User: The target is an ACT domain-containing protein from Verrucomicrobiota, and the starting design is a 70-residue minibinder.

Target: MSHSSLILTLSGRDQPGLVERLASVITKHNGNWEQSRMAHLAQRFVGLLEVHVASDQAAALCDALRELPDLELTMHVEERTPASSGPYFSLELVGTDQPGIVEKISRALATANVNIEELSTATEAAPDSGAPLFRAVMRLSGSGENARDAIQTELEAIAHDLMVDLKVIK

Starting design: RPFLLIKLTEDGEASYILSFTNDDGDPAVHYGDVEDGETVIDIDDEEFIADFRELAAENEVLRPLKVRRR

In silico complex, binder last:
């Protein structure tokens, strides 16, 4: 029996029972709620969800999900779920907010053939001084020891670029 | 404006790079790692130590700090 992976992006006004209604529709079509990341942003509920479902049920599940009130959905159906891969490592950067720092780091990661599995960013206050800091935390994947060495080389280049930018950027 | 990069592997190896303005007022970059579960700082620049302490304060892996003189 063939199975499909249904990938959802969702957004809706935050209200009680939203997840329950979504889960109920999925269960009625014998779908399995797999991976998800969901959060409140302001007064909206937003997220990503992967559902596994028999391929012959996928269209009916999609139609039923479209009928849900108060949710904006984008749906993609794929043949199979990609296997999780490793090795994983993390990169954290902390510092004053600088234009283009995420672009610089993501370019370096791409050059090293390293995938960004997750990225979160926030501005926070420094513990002692109260100064505003930018923090980015990334979960990364790449293959073999070449990925570790390649990323180290690229991170060193970024650090030197930041040093130069301190001199010339107003 | 200091900037700290922290790399952590699945097997627990950790390293860091700090871009900072040193005691002489010059831009500088310093590289370090974690040895035996302790973060190693082998530089006695006071601006480095202050910046590192502030930027690394919330990182669980870097909190144990050892200063090593050379």
């Amino acid at each position: 029996m063939s199975h499909s992976s249904l990938i959802l992006t969702l957004s809706g006004r935050d209200q009680p029972g939203l997840v329950e209604r979504l889960a109920s529709v999925i269960t009625k079509h014998n779908g399995n709620w797999e991976q998800s990341r969901m959060a409140h942003l302001a007064q909206r509920f937003v997220g990503l969800l992967e559902v596994h479902v028999a391929s012959d049920q996928a269209a009916a599940l999609c139609d039923a999900l479209r009928e849900l009130p108060d949710l904006e959905l984008t749906m993609h159906v794929e043949e199979r779920t990609p296997a999780s891969s490793g090795p994983y490592f993390s990169l954290e950067l902390v510092g004053t907010d600088q234009p283009g720092i995420v672009e610089k780091i993501s370019r370096a990661l791409a050059t090293a053939n390293v995938n960004i599995e997750e990225l979160s960013t926030a501005t926070e206050a420094a513990p002692d001084s109260g100064a505003p800091l930018f923090r980015a935390v990334m979960r990364l994947s790449g293959s073999g020891e070449n990925a570790r060495d390649a990323i180290q080389t690229e991170l060193e280049a970024i650090a030197h670029d930041l040093m130069v930018d301190l001199k010339v950027i107003k | 404006r200091p900037f700290l990069l922290i790399k952590l592997t699945e097997d627990g190896e950790a390293s860091y790079i700090l871009s900072f303005t040193n005691d002489d007022g010059d831009p500088a970059v310093h590289y370090g790692d974690v040895e035996d579960g302790e973060t190693v700082i082998d530089i006695d620049d006071e601006e480095f130590i202050a910046d590192f302490r502030e930027l690394a304060a919330e990182n669980e892996v870097l909190r144990p700090l050892k200063v090593r003189r050379r």

How does the binder sit?

Reply: Its first strand runs along a target strand, with binder Leu4, Ile6, Leu8 and Glu10 making backbone hydrogen bonds to target Val94, Glu92, Ser90 and Tyr88. Binder Ile17, Pro27, Val29 and Tyr31 cover the target's helical surface between Leu155 and Lys167, while the binder's helix reaches target Val94, Ala126 and Leu133. These structures and all the outcomes, however plausible, are computed rather than measured.

User: Call the best design so far the template, and compare each trial with it. Does the binder replacement Phe3Asn improve binding, or is it a liability?

Reply: It's a predicted liability. Binder Phe3, in the first strand, rests against target Leu93, Val94, Gly95, Ile101 and Leu162. With asparagine, no reliable placement emerges. A small polar amide probably suits this greasy patch poorly.

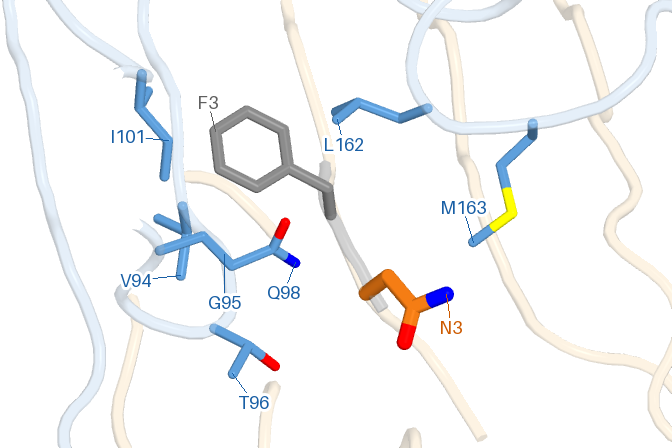
Phe3Asn near target Val94, Ile101 and Leu162, with the old side chain gray, the new one orange and target residues blue. Here and below, any dashes link polar atoms that lie close in one sampled model; the description keeps to bonds found in a majority of the models.

User: Is binding worse or better with Leu55Tyr?

Reply: Far worse, by prediction. Leu55 on the binder's helix meets target Val94 and Leu133, whereas the tyrosine variant cannot be placed with confidence. The larger ring and its hydroxyl may not fit against those nonpolar side chains.

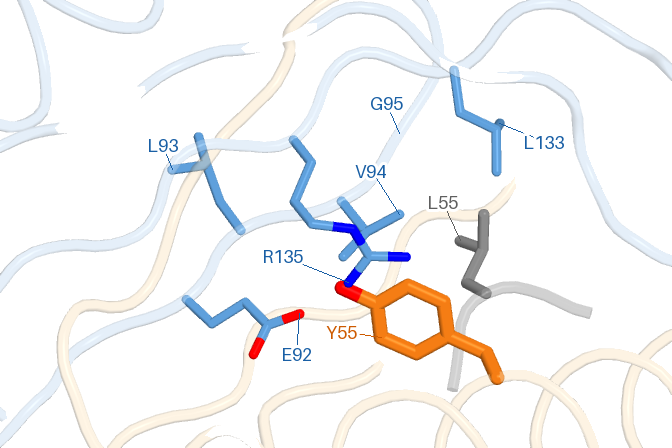
Leu55Tyr laid onto the earlier pose, near target Val94 and Leu133.

User: Does Phe3Val weaken or strengthen binding?

Reply: It strengthens predicted binding and becomes the template. The ring's packing gives way to hydrogen bonds from the binder's backbone to target Thr96, and the binder moves. Binder Leu4 loses its backbone bond to target Val94 and takes over target Leu93 from binder Leu5, while binder Pro2 gains target Met163 and Leu166. The benefit may come from this realignment of the strand.

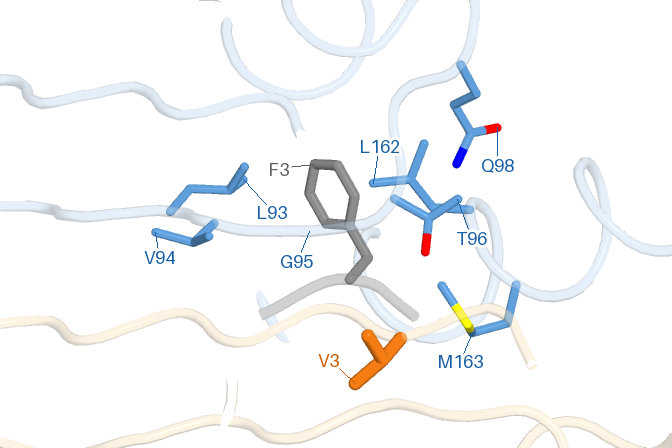
Phe3Val beside target Val94, Gly95 and Thr96.

User: Were the binder to carry Val3Phe+Val29Ile+Glu60Pro, how would it fare?

Reply: Likely far worse than the template. Beforehand, binder Val3 bonds to target Thr96, binder Val29 touches target His160, and binder Glu60, in a loop, lies against target Pro127 near the like-charged Asp128. Afterwards there is no dependable pose. Proline might distort the loop, but the three effects cannot be separated.

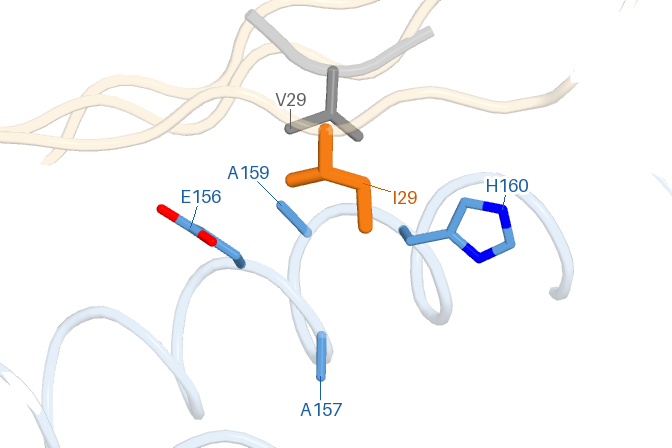
Val29Ile laid onto the earlier pose, near target Glu156, Ala159 and His160.

User: Does Val3Phe+Thr21Ile+Arg53Glu hurt binding?

Reply: No, it is predicted to help, and all three enter the template. Binder Phe3 keeps the backbone bonds to target Thr96 and adds packing against target Gly95 and Leu133, a different setting from its original one. In the binder's second strand, Ile21 settles onto target Met163, which threonine only grazes. Helix position 53 of the binder has no lasting contact either way. Added nonpolar packing is a plausible cause, though no single replacement can take the credit.

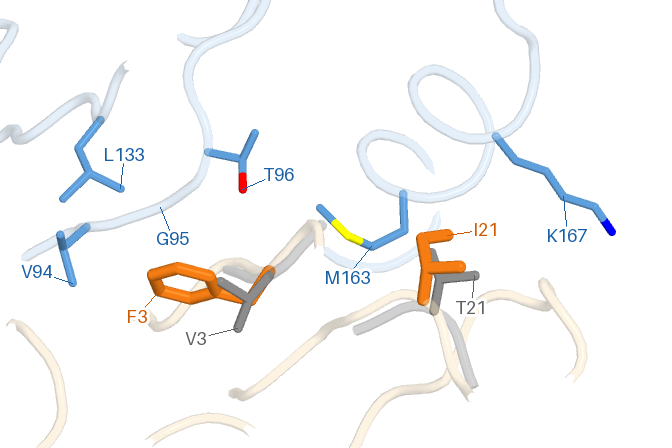
Val3Phe and Thr21Ile with target Gly95, Thr96, Leu133 and Met163.

User: Is Phe3Thr an improvement or a liability?

Reply: A large liability in the prediction. The backbone bonds to target Thr96 survive, but the packing against target Gly95 and Leu133 goes. The binder also shifts, and its Gly25 loses a hydrogen bond to target Lys167. Since similarly sized valine does well in an earlier template, polarity may matter as well as size.

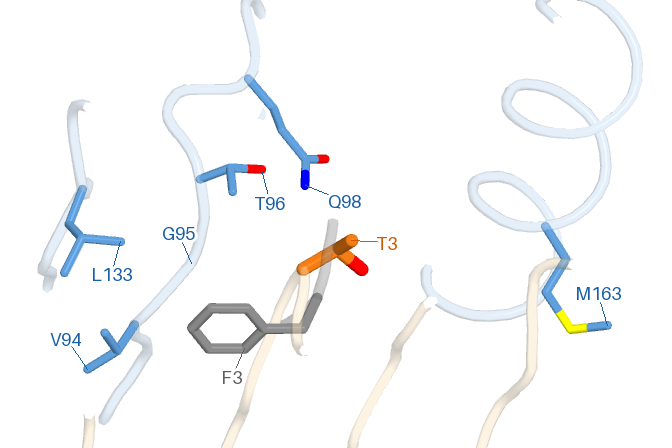
Phe3Thr near target Gly95, Thr96 and Leu133.

User: Is binding worse or better with Ser19Ala?

Reply: Neither; it is expected to stay about the same, so the template keeps serine. Binder Ser19, in the second strand, touches target Ala159 and hydrogen-bonds to its backbone. Alanine touches target Ala159 and Met163, perhaps offsetting the lost bond and some losses elsewhere.

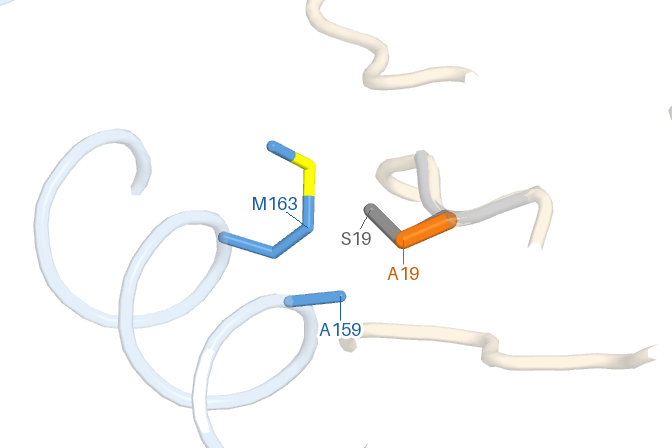
Ser19Ala beside target Ala159 and Met163.

User: Does Leu5Glu weaken or strengthen binding?

Reply: It greatly weakens modelled binding. Binder Leu5, in the first strand, meets target Val94 through both backbone and side chain. The glutamate variant has no trustworthy placement, probably because burying a charge on this nonpolar surface is costly.

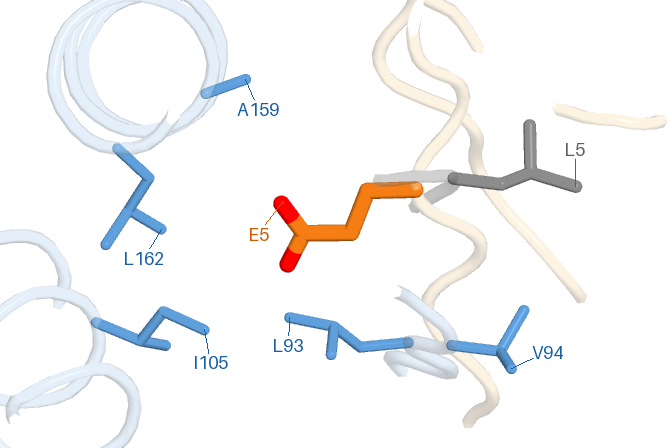
Leu5Glu laid onto the earlier pose, near target Leu93, Val94 and Leu162.

User: How would the binder fare with Pro2Lys?

Reply: Likely on par with the template, which stays. Either residue in the binder's opening loop touches target Thr96 and Leu166, suggesting that proline's ring is dispensable. Binder Leu4 gains target Leu162 without evident benefit.

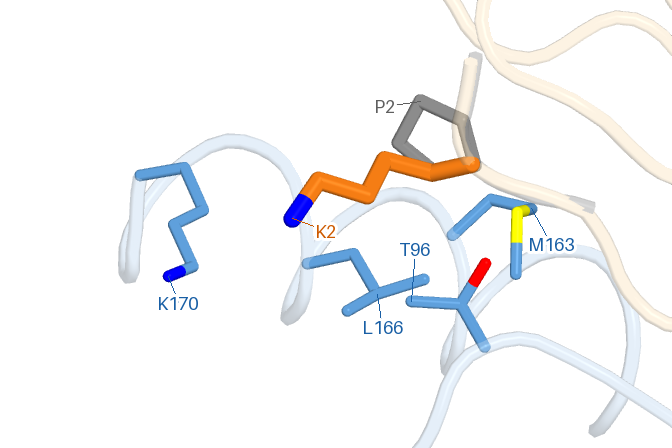
Pro2Lys near target Thr96 and Leu166.

User: Does Ser15Asp+Phe20Ile+Arg63His hurt binding?

Reply: No, predicted binding is essentially unchanged, and none is kept. In the binder's second strand, position 15 trades a hydrogen bond to target Gln152 for a salt bridge to target Arg148, while position 20 still only brushes target Met163. Binder loop residue 63 loses its salt bridge to target Asp128. The gain and losses may cancel.

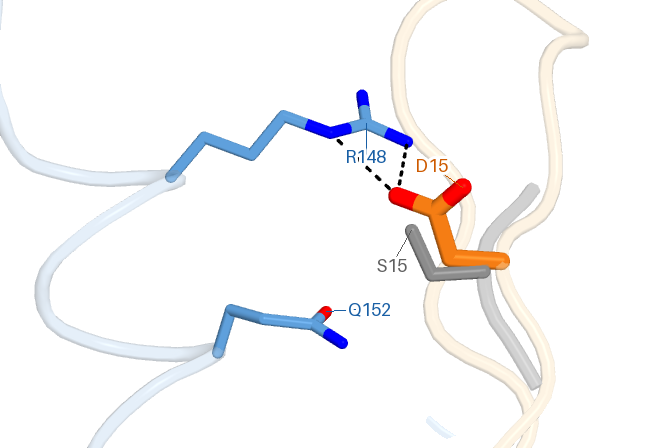
Ser15Asp with target Arg148 and Gln152.

User: Does Leu4Asn improve binding, or is it a liability?

Reply: Neither; it's computed to be neutral and is not adopted. Binder Leu4, in the first strand, contacts target Leu93 and Ala159, whereas asparagine contacts target Leu162 and Met163. New packing by binder Phe3 and Leu8 may compensate for losing leucine.

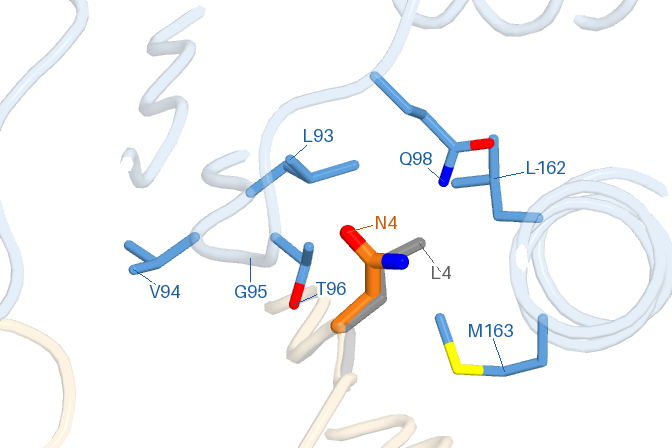
Leu4Asn near target Leu93, Leu162 and Met163.

User: Is binding worse or better with Ile6Asn+Glu13Pro+Pro27Phe?

Reply: It is predicted to be far worse. In the template, binder Ile6 nestles among target Leu91, Leu93 and Leu155, binder Glu13 skims target Arg148, and binder Pro27 meets target Met163 and Val164. The variant finds no convincing pose. An amide among leucines, a proline in the second strand and a bulky ring in the third are all possible causes.

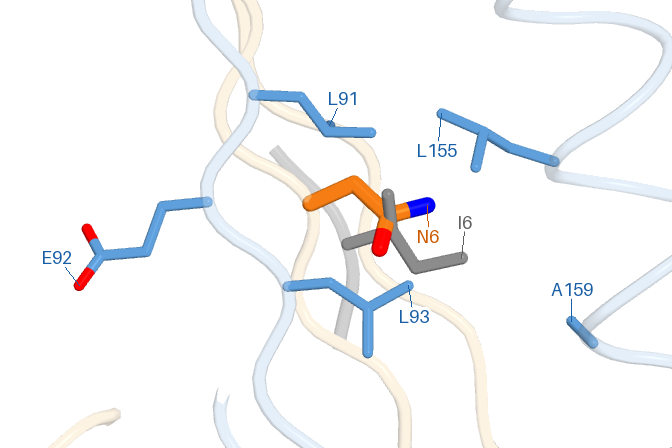
Ile6Asn with target Leu91, Leu93 and Leu155.

User: Does Ala14Tyr weaken or strengthen binding?

Reply: Neither; modelled binding holds steady, and the template stands. Both residues at this second-strand position hardly reach target Arg148, so the ring seems to have little to engage.

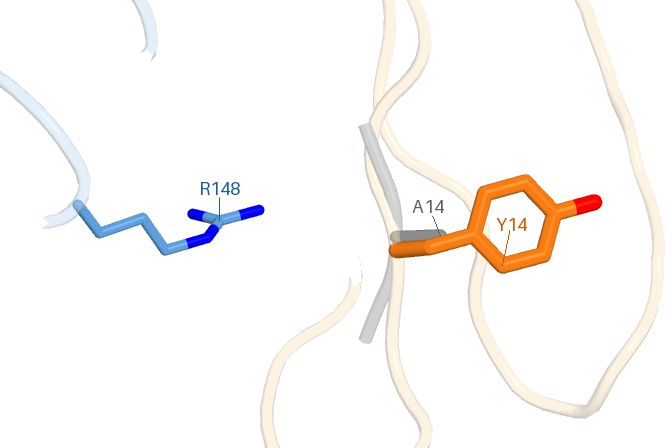
Ala14Tyr near target Arg148.

User: Were the binder to carry Glu58His, how would it fare?

Reply: Likely level with the template, so glutamate stays. On the binder's helix, Glu58 has only a glancing contact with target Asp128, while histidine leans on target Pro127. That added contact brings no clear advantage.

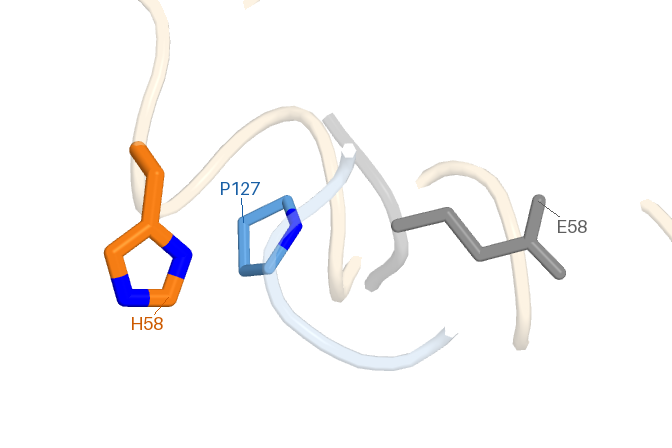
Glu58His near target Pro127, with the old binder laid onto the new pose.

User: Does Phe3Gln+Lys7Arg+Arg63Gln hurt binding?

Reply: Yes, it badly hurts predicted binding. Binder Gln3 keeps a backbone bond to target Thr96 but lacks the ring's packing, binder position 7 keeps its backbone bond to target Glu92, and binder Gln63 lacks the salt bridge to target Asp128. The pose also moves. The resemblance to Phe3Thr points toward position 3, though this trial does not isolate it.

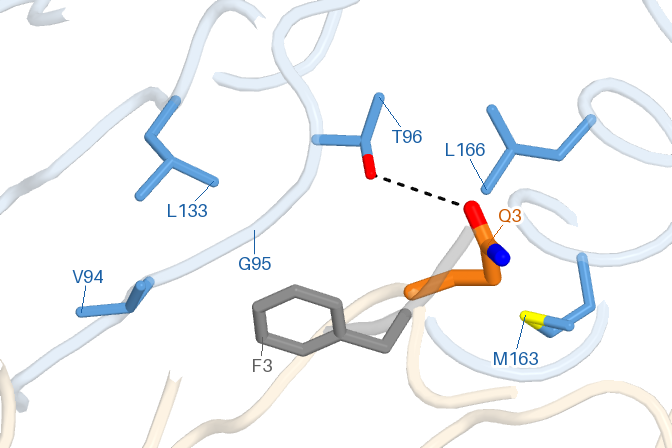
Phe3Gln near target Gly95, Thr96 and Leu133.

User: Does Val29Ile alone improve binding, or is it a liability?

Reply: It improves computed binding and joins the template. In the binder's third strand, valine reaches only target His160, while isoleucine spans target Glu156, Ala159 and His160. Binder Tyr31 also gains a hydrogen bond to target Glu156. The extra carbon probably fills space against the helix. A replacement from a failed combination can thus be useful in another setting.

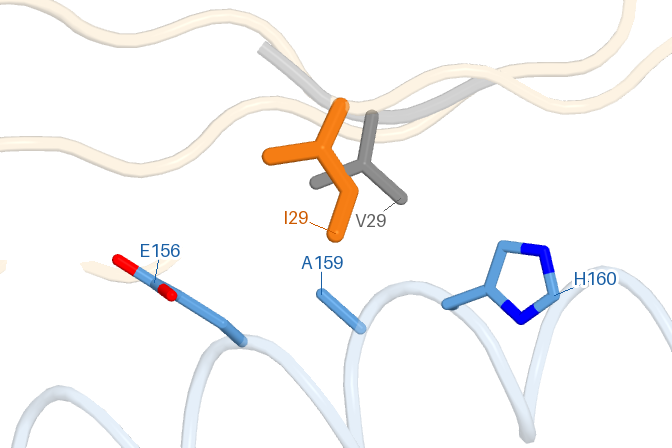
Val29Ile beside target Glu156, Ala159 and His160.

User: Is binding worse or better with Tyr31Thr?

Reply: Worse, as modelled. Threonine at this third-strand position still touches target Glu156 but loses tyrosine's hydrogen bond to it, and binder Ile29 loses target Ala159 and His160. Tyrosine's reach may help seat the strand on the helix.

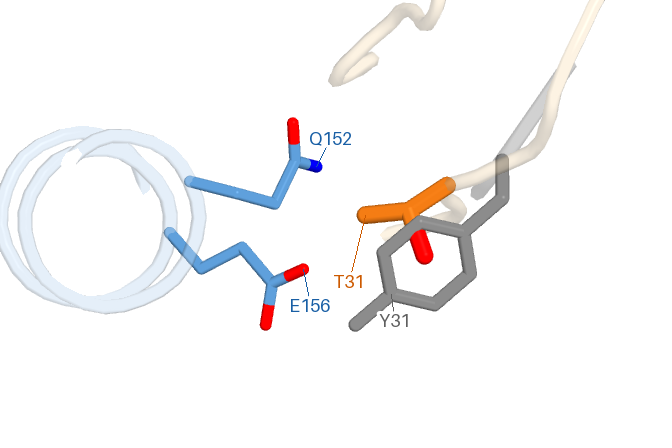
Tyr31Thr with target Gln152 and Glu156.

User: Does Val61Ala weaken or strengthen binding?

Reply: Neither; expected binding is steady, and valine is retained. Both residues in this binder loop touch target Val94, so a methyl group appears sufficient.

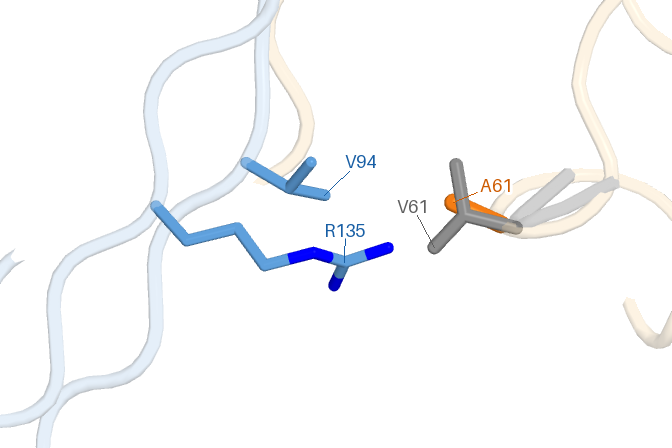
Val61Ala near target Val94 and Arg135.

User: How would the binder fare with Thr9Val?

Reply: Likely worse than the template. This first-strand position keeps its backbone bond to target Ser90. Elsewhere, binder Pro2, Leu5 and Ile29 lose some packing, while salt bridges form to target Arg148 and Lys167. The contacts do not clearly explain the decline.

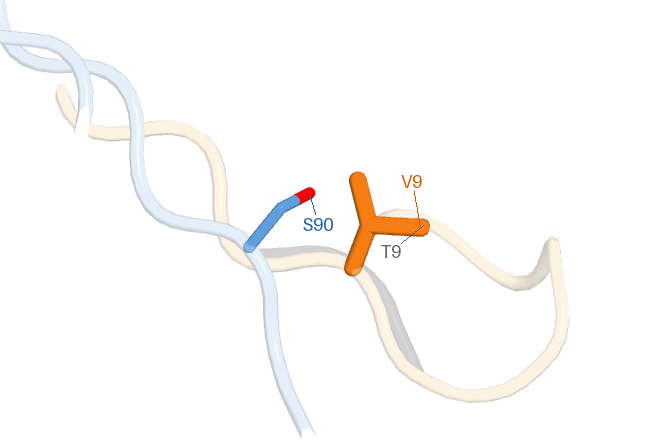
Thr9Val beside target Ser90.

User: Which design is best overall?

Reply: The template carrying Thr21Ile+Val29Ile+Arg53Glu, with phenylalanine restored at position 3. It is predicted to bind far better than the starting design, and its interface is modelled with confidence.

Final design: RPFLLIKLTEDGEASYILSFINDDGDPAIHYGDVEDGETVIDIDDEEFIADFEELAAENEVLRPLKVRRR

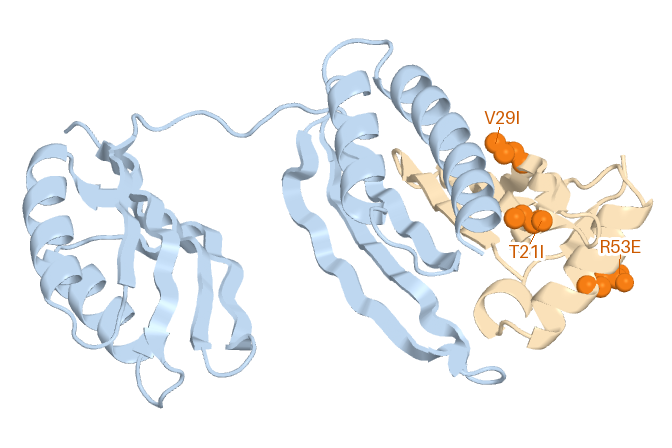
The whole final complex, with the target pale blue, the binder pale orange and side chains that differ from the start as orange spheres.

User: What does this target want from a binder?

Reply: The predictions favor a strand that extends the target's sheet, with binder positions 3, 5, 7 and 9 pairing with target Thr96, Val94, Glu92 and Ser90. Along it they favor nonpolar side chains: binder Phe3 against target Gly95 and Leu133, binder Leu5 on target Val94, and binder Ile6 and Leu8 toward target Leu155. Threonine does better than valine at binder position 9.

Against the target's helical face, they favor isoleucine at binder position 29 and a tyrosine at 31 that can hydrogen-bond to target Glu156. Binder Ile21 on target Met163 fits the pattern, though it is only tested in combination. Binder positions 2, 4, 14, 19, 58 and 61 each tolerate the single replacement tried.

The predictions argue against polar residues at binder position 3, glutamate at 5, threonine at 31 and, at least in the starting pose, tyrosine at 55.